Side-chain choices in a minibinder for a cyanobacterial protein

The target is a putative restriction endonuclease domain-containing protein from Cyanobacteriota: MTQAKQQFSTFEAYFEWSSDCSDTVRYELVDGELIELPPESEPNTAIATFLLVQFMNAGIPLRLLKPYQCEVQVRVLQFGDAQNRYPDLTVLREEHLPLTRKRLTIKLDMPPPQLAVEIVSPSSEERDYERKRDQYADIGISEYWIVDPIAQAVTVLEWVNGTYQIVGRFNGSERIVSPTVSNLQLTPEQIFQAAV

The starting design is a 77-residue minibinder: VIIEWRRNRGRALRLDLTEEEAELFERALEIGEREGYEVTPSQAAYWLDMYLETGSGETFEEYLQRSEREGQFRRRR

Computed backbone of the complex, before any changes:
């Protein structure tokens, strides 16, 4: 079977096209072409669900917590960058709710999310998370988490004056420090045990 | 005309442009300076390549202005 090619010269063209689609497939727009994202693994979905509950318990309203399905428009900084991303967990701002009532997409003309979480998978390369880091910093996402089940570590980054600075790299029983979720009581070992 | 620069991990991005394409590339950089937004060489090369490959029917300047209205370039301060 020959796969039909879809090409879009801009994100807006893709956005209009995808608004008429009724399927639930997540696409990244890469160099004008659609790339279908694979389904998430069960362990990574367990981690994202657990984090959602922990953030909610720490006081983040549930309606701001979006696992997997929040499309975030980003800028292309280099060849091979997607024009959109789907963080494993996204923490919205209250002002996003009316803007996304019909479609859960954070566009470049909207405020950036408060926090994005990416969970490392065995099939992903480190350079892919570096690209996402640069793109999230470029649009100004206030806090970025790299949750690495392979290394058993959680890295928290805070946006300061246009770049990410490391708040900390946490492992084991260390309490994770989050500027956005300041009363969070959570350790990396608790996160990774949720996937077992 | 070959345009190179270093990227993450030390890999150079390399484009072989015609003279006309090189002029469009330089125009993208000049428009960014004039209009007050950041257009890096990588971005100028990327959007020129997209313009040439997709055949939008616009002029390149019109294409860049539409991309700017979409937010594809960060404002300088």
């Amino acid at each position: 079977m020959t796969q039909a090619k879809q090409q879009f010269s801009t994100f807006e063209a893709y956005f209009e096209w995808s608004s008429d689609c009724s399927d639930t497939v997540r696409y990244e727009l890469v160099d004008g072409e659609l790339i279908e994202l694979p389904p998430e693994s069960e362990p990574n979905t367990a981690i994202a669900t657990f984090l959602l509950v922990q953030f909610m318990n720490a006081g983040i309203p549930l309606r701001l917590l979006k696992p997997y399905q929040c499309e975030v428009q980003v800028r292309v900084l280099q060849f091979g960058d997607a024009q959109n991303r789907y963080p494993d967990l996204t923490v919205l701002r209250e002002e996003h709710l009316p803007l996304t009532r019909k479609r859960l997409t954070i566009k470049l003309d909207m405020p950036p999310p408060q926090l994005a979480v990416e969970i490392v998978s065995p099939s992903s390369e480190e350079r892919d998370y570096e690209r996402k880091r640069d793109q999230y910093a470029d649009i100004g996402i206030s806090e970025y988490w790299i949750v690495d089940p392979i290394a058993q570590a959680v890295t928290v980054l805070e946006w300061v004056n246009g770049t990410y600075q490391i708040v900390g790299r946490f492992n084991g029983s260390e309490r994770i420090v989050s500027p956005t979720v300041s009363n969070l009581q959570l350790t990396p070992e608790q996160i990774f045990q949720a996937a077992v | 005309v070959i345009i190179e620069w270093r990227r993450n991990r030390g890999r150079a991005l390399r484009l072989d442009l015609t003279e006309e394409e090189a002029e469009l590339f330089e125009r993208a950089l000049e428009i960014g300076e004039r209009e007050g937004y950041e257009v890096t060489p990588s971005q100028a090369a990327y959007w020129l390549d997209m313009y040439l490959e997709t055949g939008s029917g616009e002029t390149f300047e019109e294409y860049l202005q539409r991309s700017e209205r979409e937010g594809q370039f960060r404002r300088r301060r």

The site combines target loops, including Ser9, Thr10, Asp31 and the hydrophobic Val76 and Phe79, with charged helical residues such as Glu12, Arg127, Glu130 and Asp138. All structures and effects here are computed rather than measured, with each outcome drawn from a comparison of predicted interfaces.

What happens with Arg7→Asp and Thr54→Asp, when the binder's Arg7, on strand 1, lies near the target's like-charged Arg131, and Thr54, on helix 2, touches target Ser9? Predicted affinity is lower than for the starting design. The mutant cannot be placed reliably on the target, and neither mutation can be blamed alone.

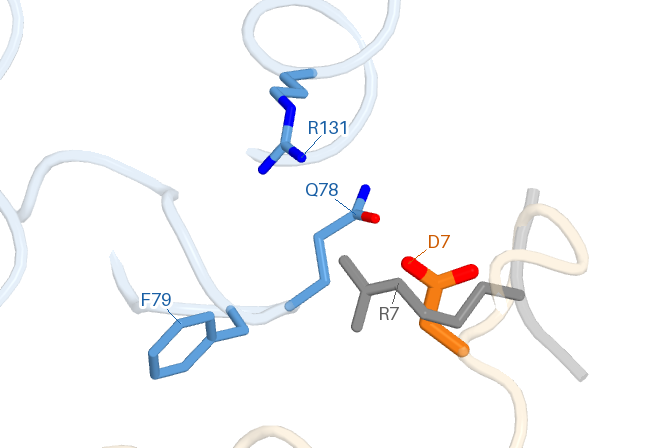
Arg7→Asp is shown with target Gln78, Phe79 and Arg131, with the old side chain gray, the new one orange and target residues blue. Only one of the repeated predictions is pictured each time, with dashes for its possible hydrogen bonds; a bond that most other predictions lack is treated as absent in the text.

Glu70, on binder helix 3, rests against the target's Glu12 and hydrogen-bonds to its backbone despite their shared charge, so how does Glu70→Tyr fare? It underperforms the starting design in silico, with no dependable binding geometry. The backbone hydrogen bond may be worth more than the repulsion costs.

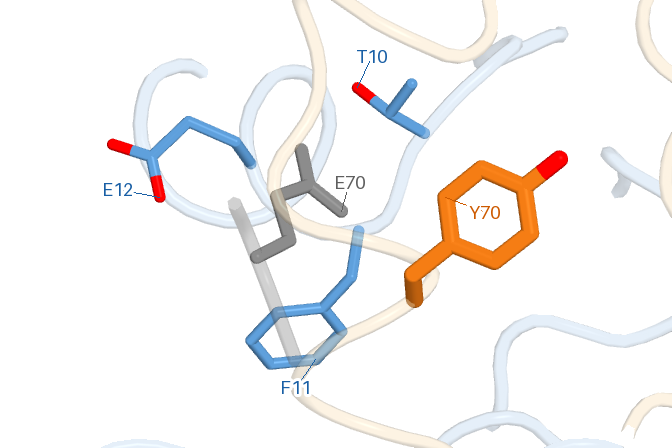
Glu70→Tyr is laid onto the earlier design's pose beside target Thr10, Phe11 and Glu12.

What does Tyr46→Met do on binder helix 2, where the tyrosine lies against target Asp31, Val76 and Phe79? It lowers predicted affinity and leaves the binder's placement uncertain. A flexible methionine probably covers this patch less well than a flat ring.

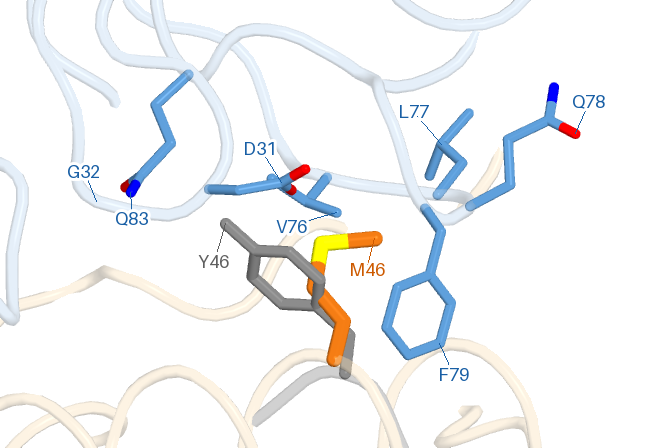
Tyr46→Met is overlaid on the earlier pose with target Asp31, Val76 and Phe79.

How about Tyr46→Ile, which replaces that same ring with a branched hydrophobic side chain? This mutant also underperforms the starting design in silico, and no clear complex emerges. Hydrophobicity alone seems insufficient here.

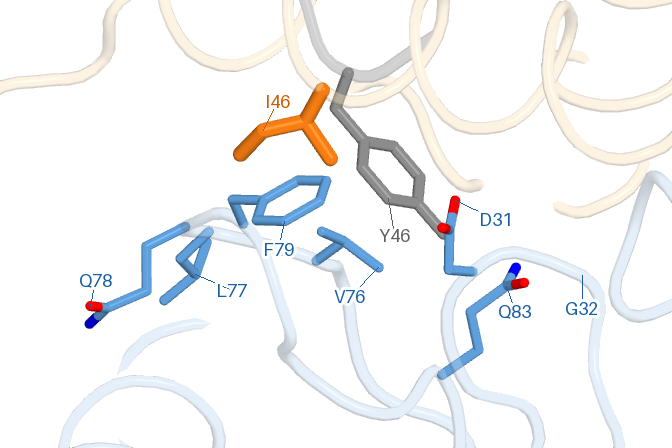
Tyr46→Ile appears among target Asp31, Val76, Phe79 and Gln83.

What if the polar Tyr46→Gln is paired with Leu13→Ile on binder strand 2, changing two residues that touch the target's Phe79? Predicted affinity is lower, and the contacts cannot be read with confidence. Losing the ring at position 46 could suffice to explain this, so the effect of Ile13 stays unknown.

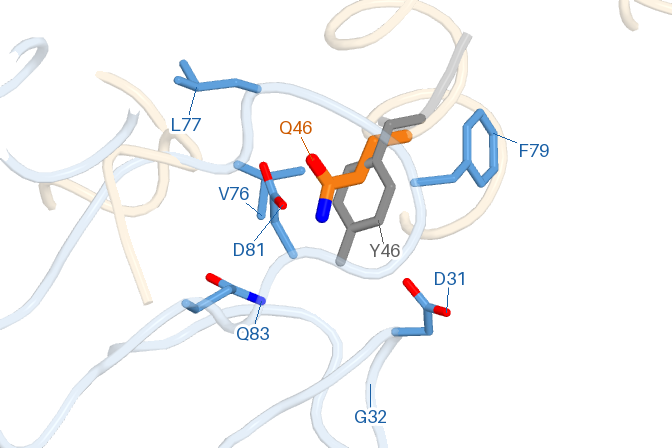
Tyr46→Gln is superimposed on the earlier pose near target Asp31, Val76 and Phe79.

How does the binder respond to Leu13→Phe, beside target Phe79, together with Glu70→Lys, beside target Glu12? It underperforms in silico, without a settled position on the target, and the starting design remains the best so far. Lysine complements Glu12 in charge but cannot accept a backbone hydrogen bond as glutamate can, which may matter, although Phe13 could also contribute.

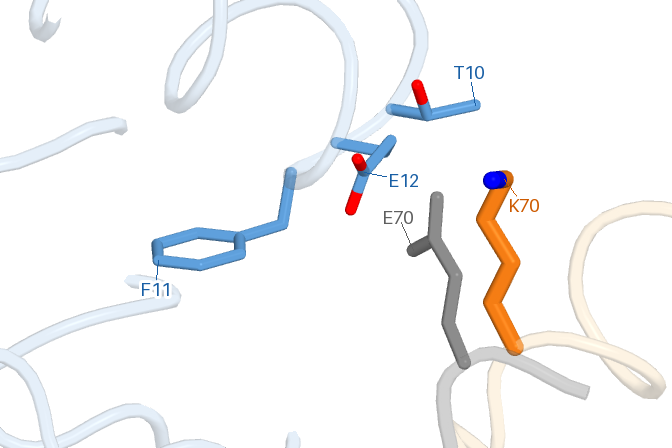
Glu70→Lys is drawn with target Thr10, Phe11 and Glu12.

What comes of combining Leu13→Tyr, at the contact with target Phe79, and Glu53→Lys, at a binder helix 2 position with no steady target contact? Predicted affinity is much higher, and this becomes the best design so far. Tyr13 hydrogen-bonds to target Gln78, and Lys53 to the backbone of target Asp31. Elsewhere, binder Arg9 gains a salt bridge to target Asp134, while binder Gln72 trades its hydrogen bond with target Gln83 for bonds to the backbone of Val74 and Val76. Both new side chains plausibly bring hydrogen-bonding groups within reach of the loops, but their contributions cannot be separated.

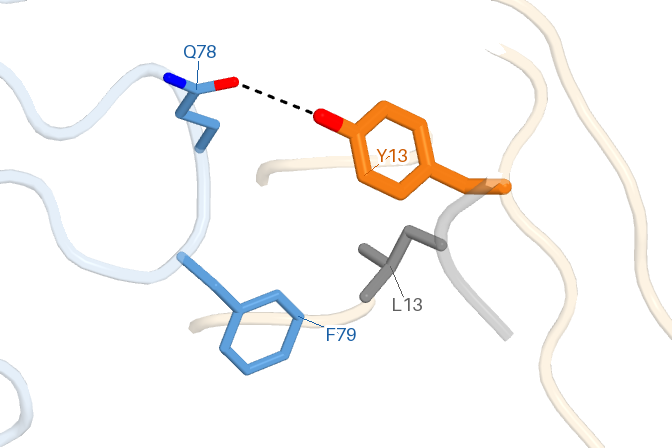
Leu13→Tyr is shown beside target Gln78 and Phe79.

In this new background, binder Glu70 hydrogen-bonds to target Thr10 and the backbone of Phe11 and Glu12, while the binder's loop residue Arg74 touches target Arg75 and forms a salt bridge and backbone hydrogen bond with Asp138. What do Glu70→Arg and Arg74→Trp do? The mutant underperforms by a wide margin in silico and yields no trustworthy complex. Losing a hydrogen-bond acceptor at 70, a positive charge at 74, or both is a likely cause.

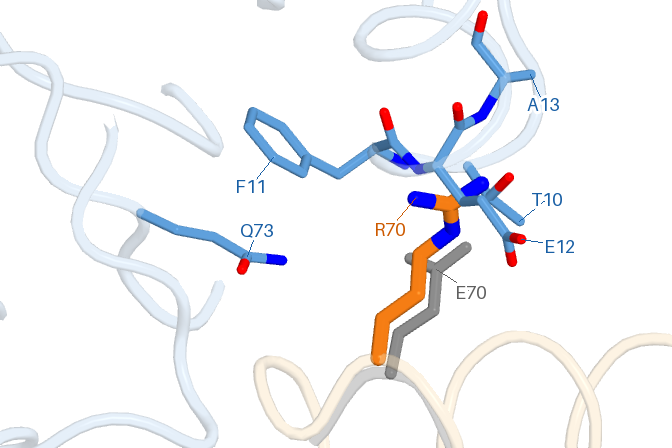
Glu70→Arg is laid onto the earlier pose near target Thr10, Phe11 and Glu12.

What is the effect of Arg66→Ile on binder helix 3, where arginine hydrogen-bonds to target Ser9 and Thr10? Predicted affinity is far lower, and the binding arrangement is unresolved. Isoleucine is short and nonpolar, so it probably leaves this polar loop without a needed partner.

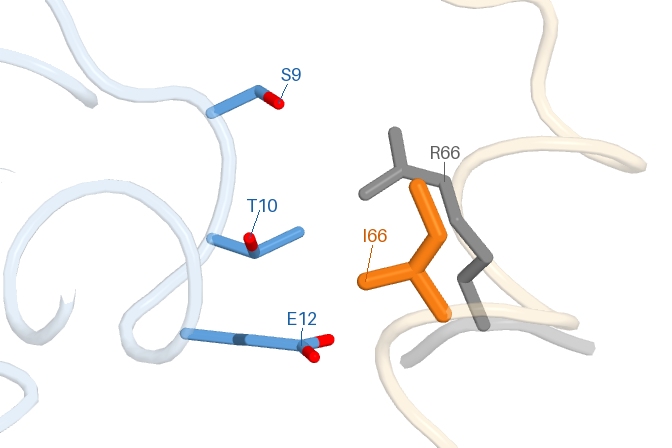
Arg66→Ile appears with target Ser9, Thr10 and Glu12.

Binder Arg7 now hydrogen-bonds to target Gln78, and Lys53 to the backbone of target Asp31, so what follows from Arg7→Met with Lys53→Tyr? The pair greatly underperforms in silico, with no reliable placement. Either lost hydrogen bond might be responsible, as might a poor fit of the new side chains.

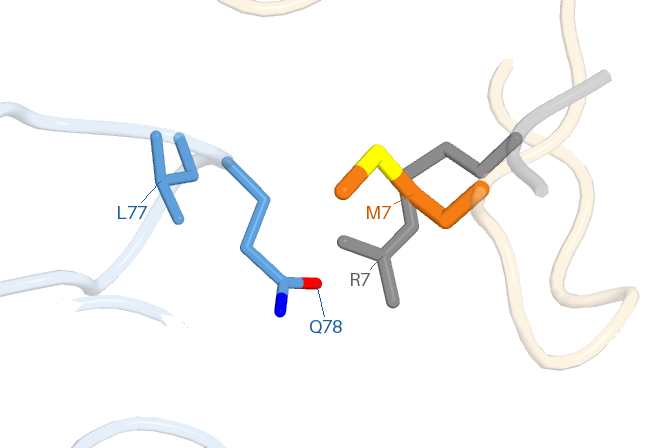
Arg7→Met is drawn next to target Leu77 and Gln78.

And Arg7→Thr alone, which shortens the side chain that hydrogen-bonds to target Gln78? Predicted affinity is higher, and Thr7 is carried forward. The threonine only grazes Gln78, but binder Ser42 now meets that residue, Arg9 settles against target Glu130, and binder Gln72 regains its hydrogen bond to target Gln83. The benefit may be indirect, with a small residue suited to a strand letting its neighbours fit better.

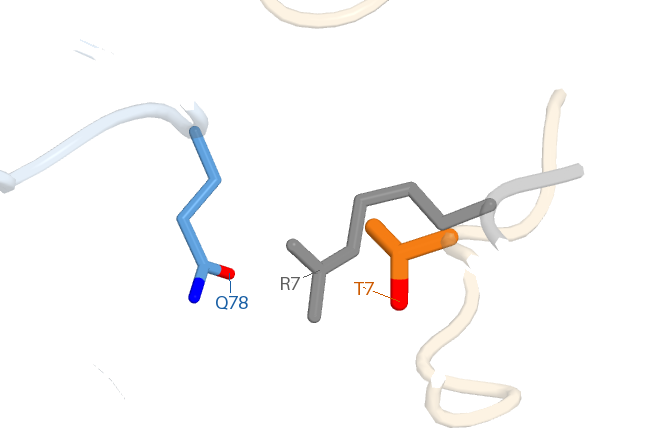
Arg7→Thr is shown with target Gln78.

The binder's loop residue Arg9 lies against target Glu130 and forms a salt bridge with Asp134, while binder Arg66 now only brushes target Ser9 and Thr10. How do Arg9→Lys and Arg66→Tyr fare? Predicted affinity falls far below that of the best design so far, and the interface is left undefined. Lysine keeps the charge but lacks arginine's broad hydrogen-bonding tip, which could matter, though the earlier Ile66 result also casts suspicion on position 66.

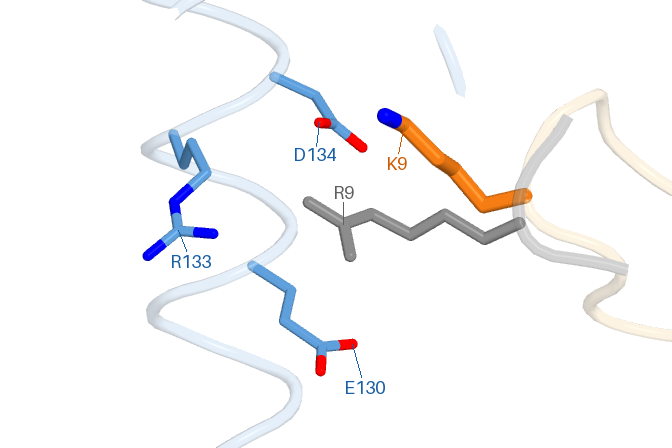
Arg9→Lys appears beside target Glu130, Arg133 and Asp134.

What about Gln43→His and Lys53→Met on binder helix 2, whose original side chains hydrogen-bond to the target backbone at Val76 and Asp31, respectively? This mutant strongly underperforms in silico and finds no convincing position on the target. Methionine cannot donate lysine's hydrogen bond, and histidine may not match glutamine's reach, so either could account for the loss.

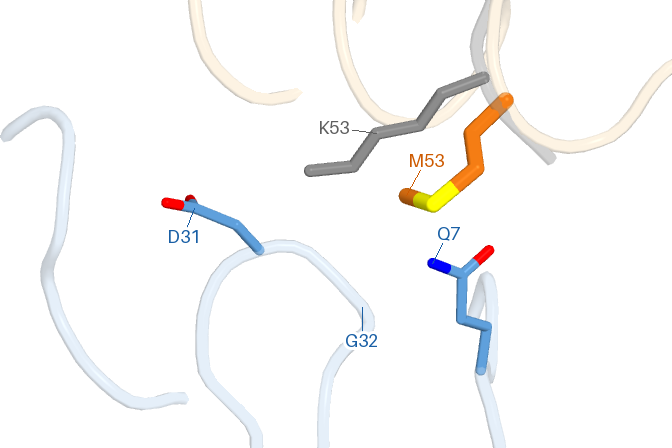
Lys53→Met is drawn with target Gln7, Asp31 and Gly32.

On binder helix 3, Tyr63 touches target Ser9 and hydrogen-bonds to its backbone, whereas Glu68 has no steady target contact. What results from Tyr63→Phe with Glu68→Met? The mutant outperforms the best design so far in silico, and both mutations are kept. Phe63 rests against target Thr10, and Met68 makes no lasting contact. Binder Met50 and Thr54 lose contact with target Gly32 and Ser9, respectively, and binder Glu70 loses its hydrogen bond to Thr10. The tyrosine hydroxyl appears dispensable, but these contacts do not explain the gain.

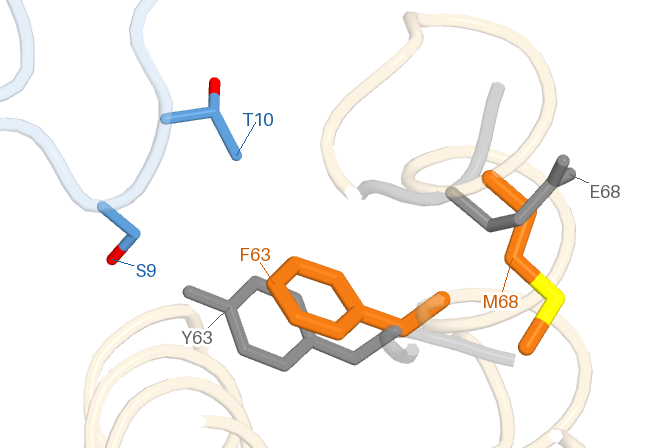
Tyr63→Phe and Glu68→Met are shown with target Ser9 and Thr10.

With binder Thr7 now resting against target Gln78, what does the larger side chain of Thr7→Leu bring? Predicted affinity is lower. Leu7 still touches Gln78, but binder Arg9 shifts to target Arg127, giving up its contact with Glu130 and its salt bridge to Asp134. The cost may lie in disturbing this neighbour.

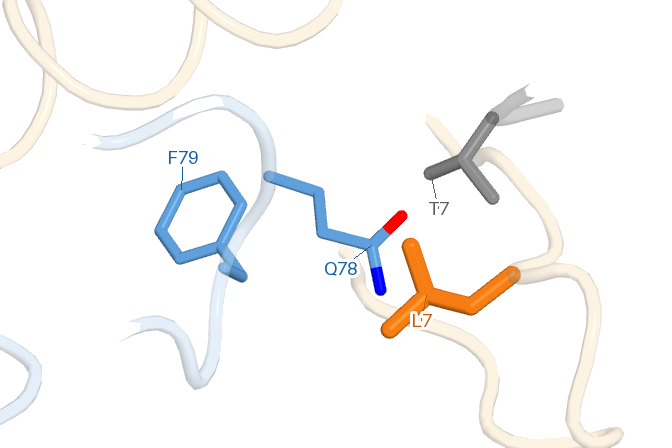
Thr7→Leu appears near target Gln78 and Phe79, with the old binder laid onto the new pose.

How does Arg9→Tyr compare, given that the binder's arginine touches target Glu130 and pairs with Asp134, but sits near the like-charged Arg133? It underperforms in silico. Tyr9 contacts target Gln78, Glu130 and Arg131 and hydrogen-bonds to Asp134. Binder Trp5 gains contact with target Phe79, while binder Tyr13 loses a hydrogen bond to target Arg127. The added packing apparently fails to repay the loss of that bond and the salt bridge.

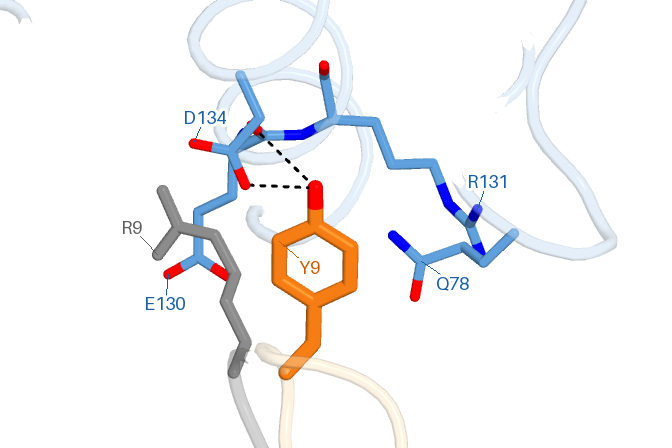
Arg9→Tyr is shown with target Gln78, Glu130, Arg131 and Asp134, with the old binder laid onto the new pose.

The best design overall carries Arg7→Thr, Leu13→Tyr, Glu53→Lys, Tyr63→Phe and Glu68→Met, and has a confidently modelled interface and much higher predicted affinity than the start: VIIEWRTNRGRAYRLDLTEEEAELFERALEIGEREGYEVTPSQAAYWLDMYLKTGSGETFEEFLQRSMREGQFRRRR

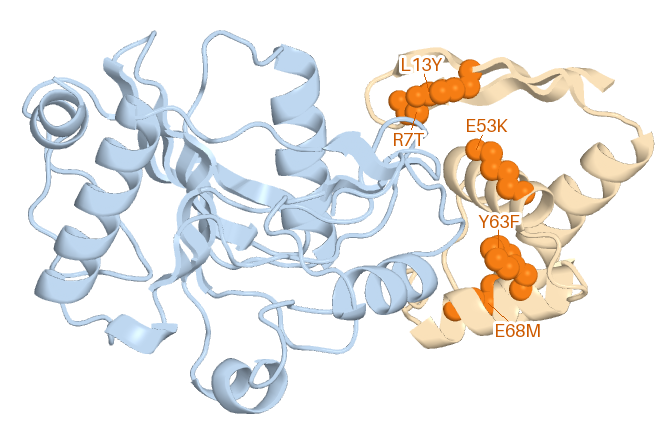
The final complex shows the target in pale blue and the binder in pale orange, with side chains that differ from the start as orange spheres.

What, then, does this target want from a binder? The predictions favor aromatic side chains around its Phe79 loop: binder Tyr46 covers target Val76 and Phe79 and hydrogen-bonds to Gln83, while binder Tyr13 touches Phe79 and hydrogen-bonds to target Gln78 and Arg127. They also favor polar side chains that reach the target's backbone, as binder Gln43 and Lys53 do, although positions 13, 43 and 53 change only in paired mutants.

Around this core, the predictions favor arginines at binder positions 9, 66 and 74, forming salt bridges with target Asp134, Glu12 and Asp138, respectively. They prefer a small threonine at binder position 7, accommodate phenylalanine at 63, and favor glutamate at 70 despite the nearby negative charge. The changes they suggest avoiding are removing the ring at 46, replacing those arginines or Glu70, and trading a salt bridge for extra packing.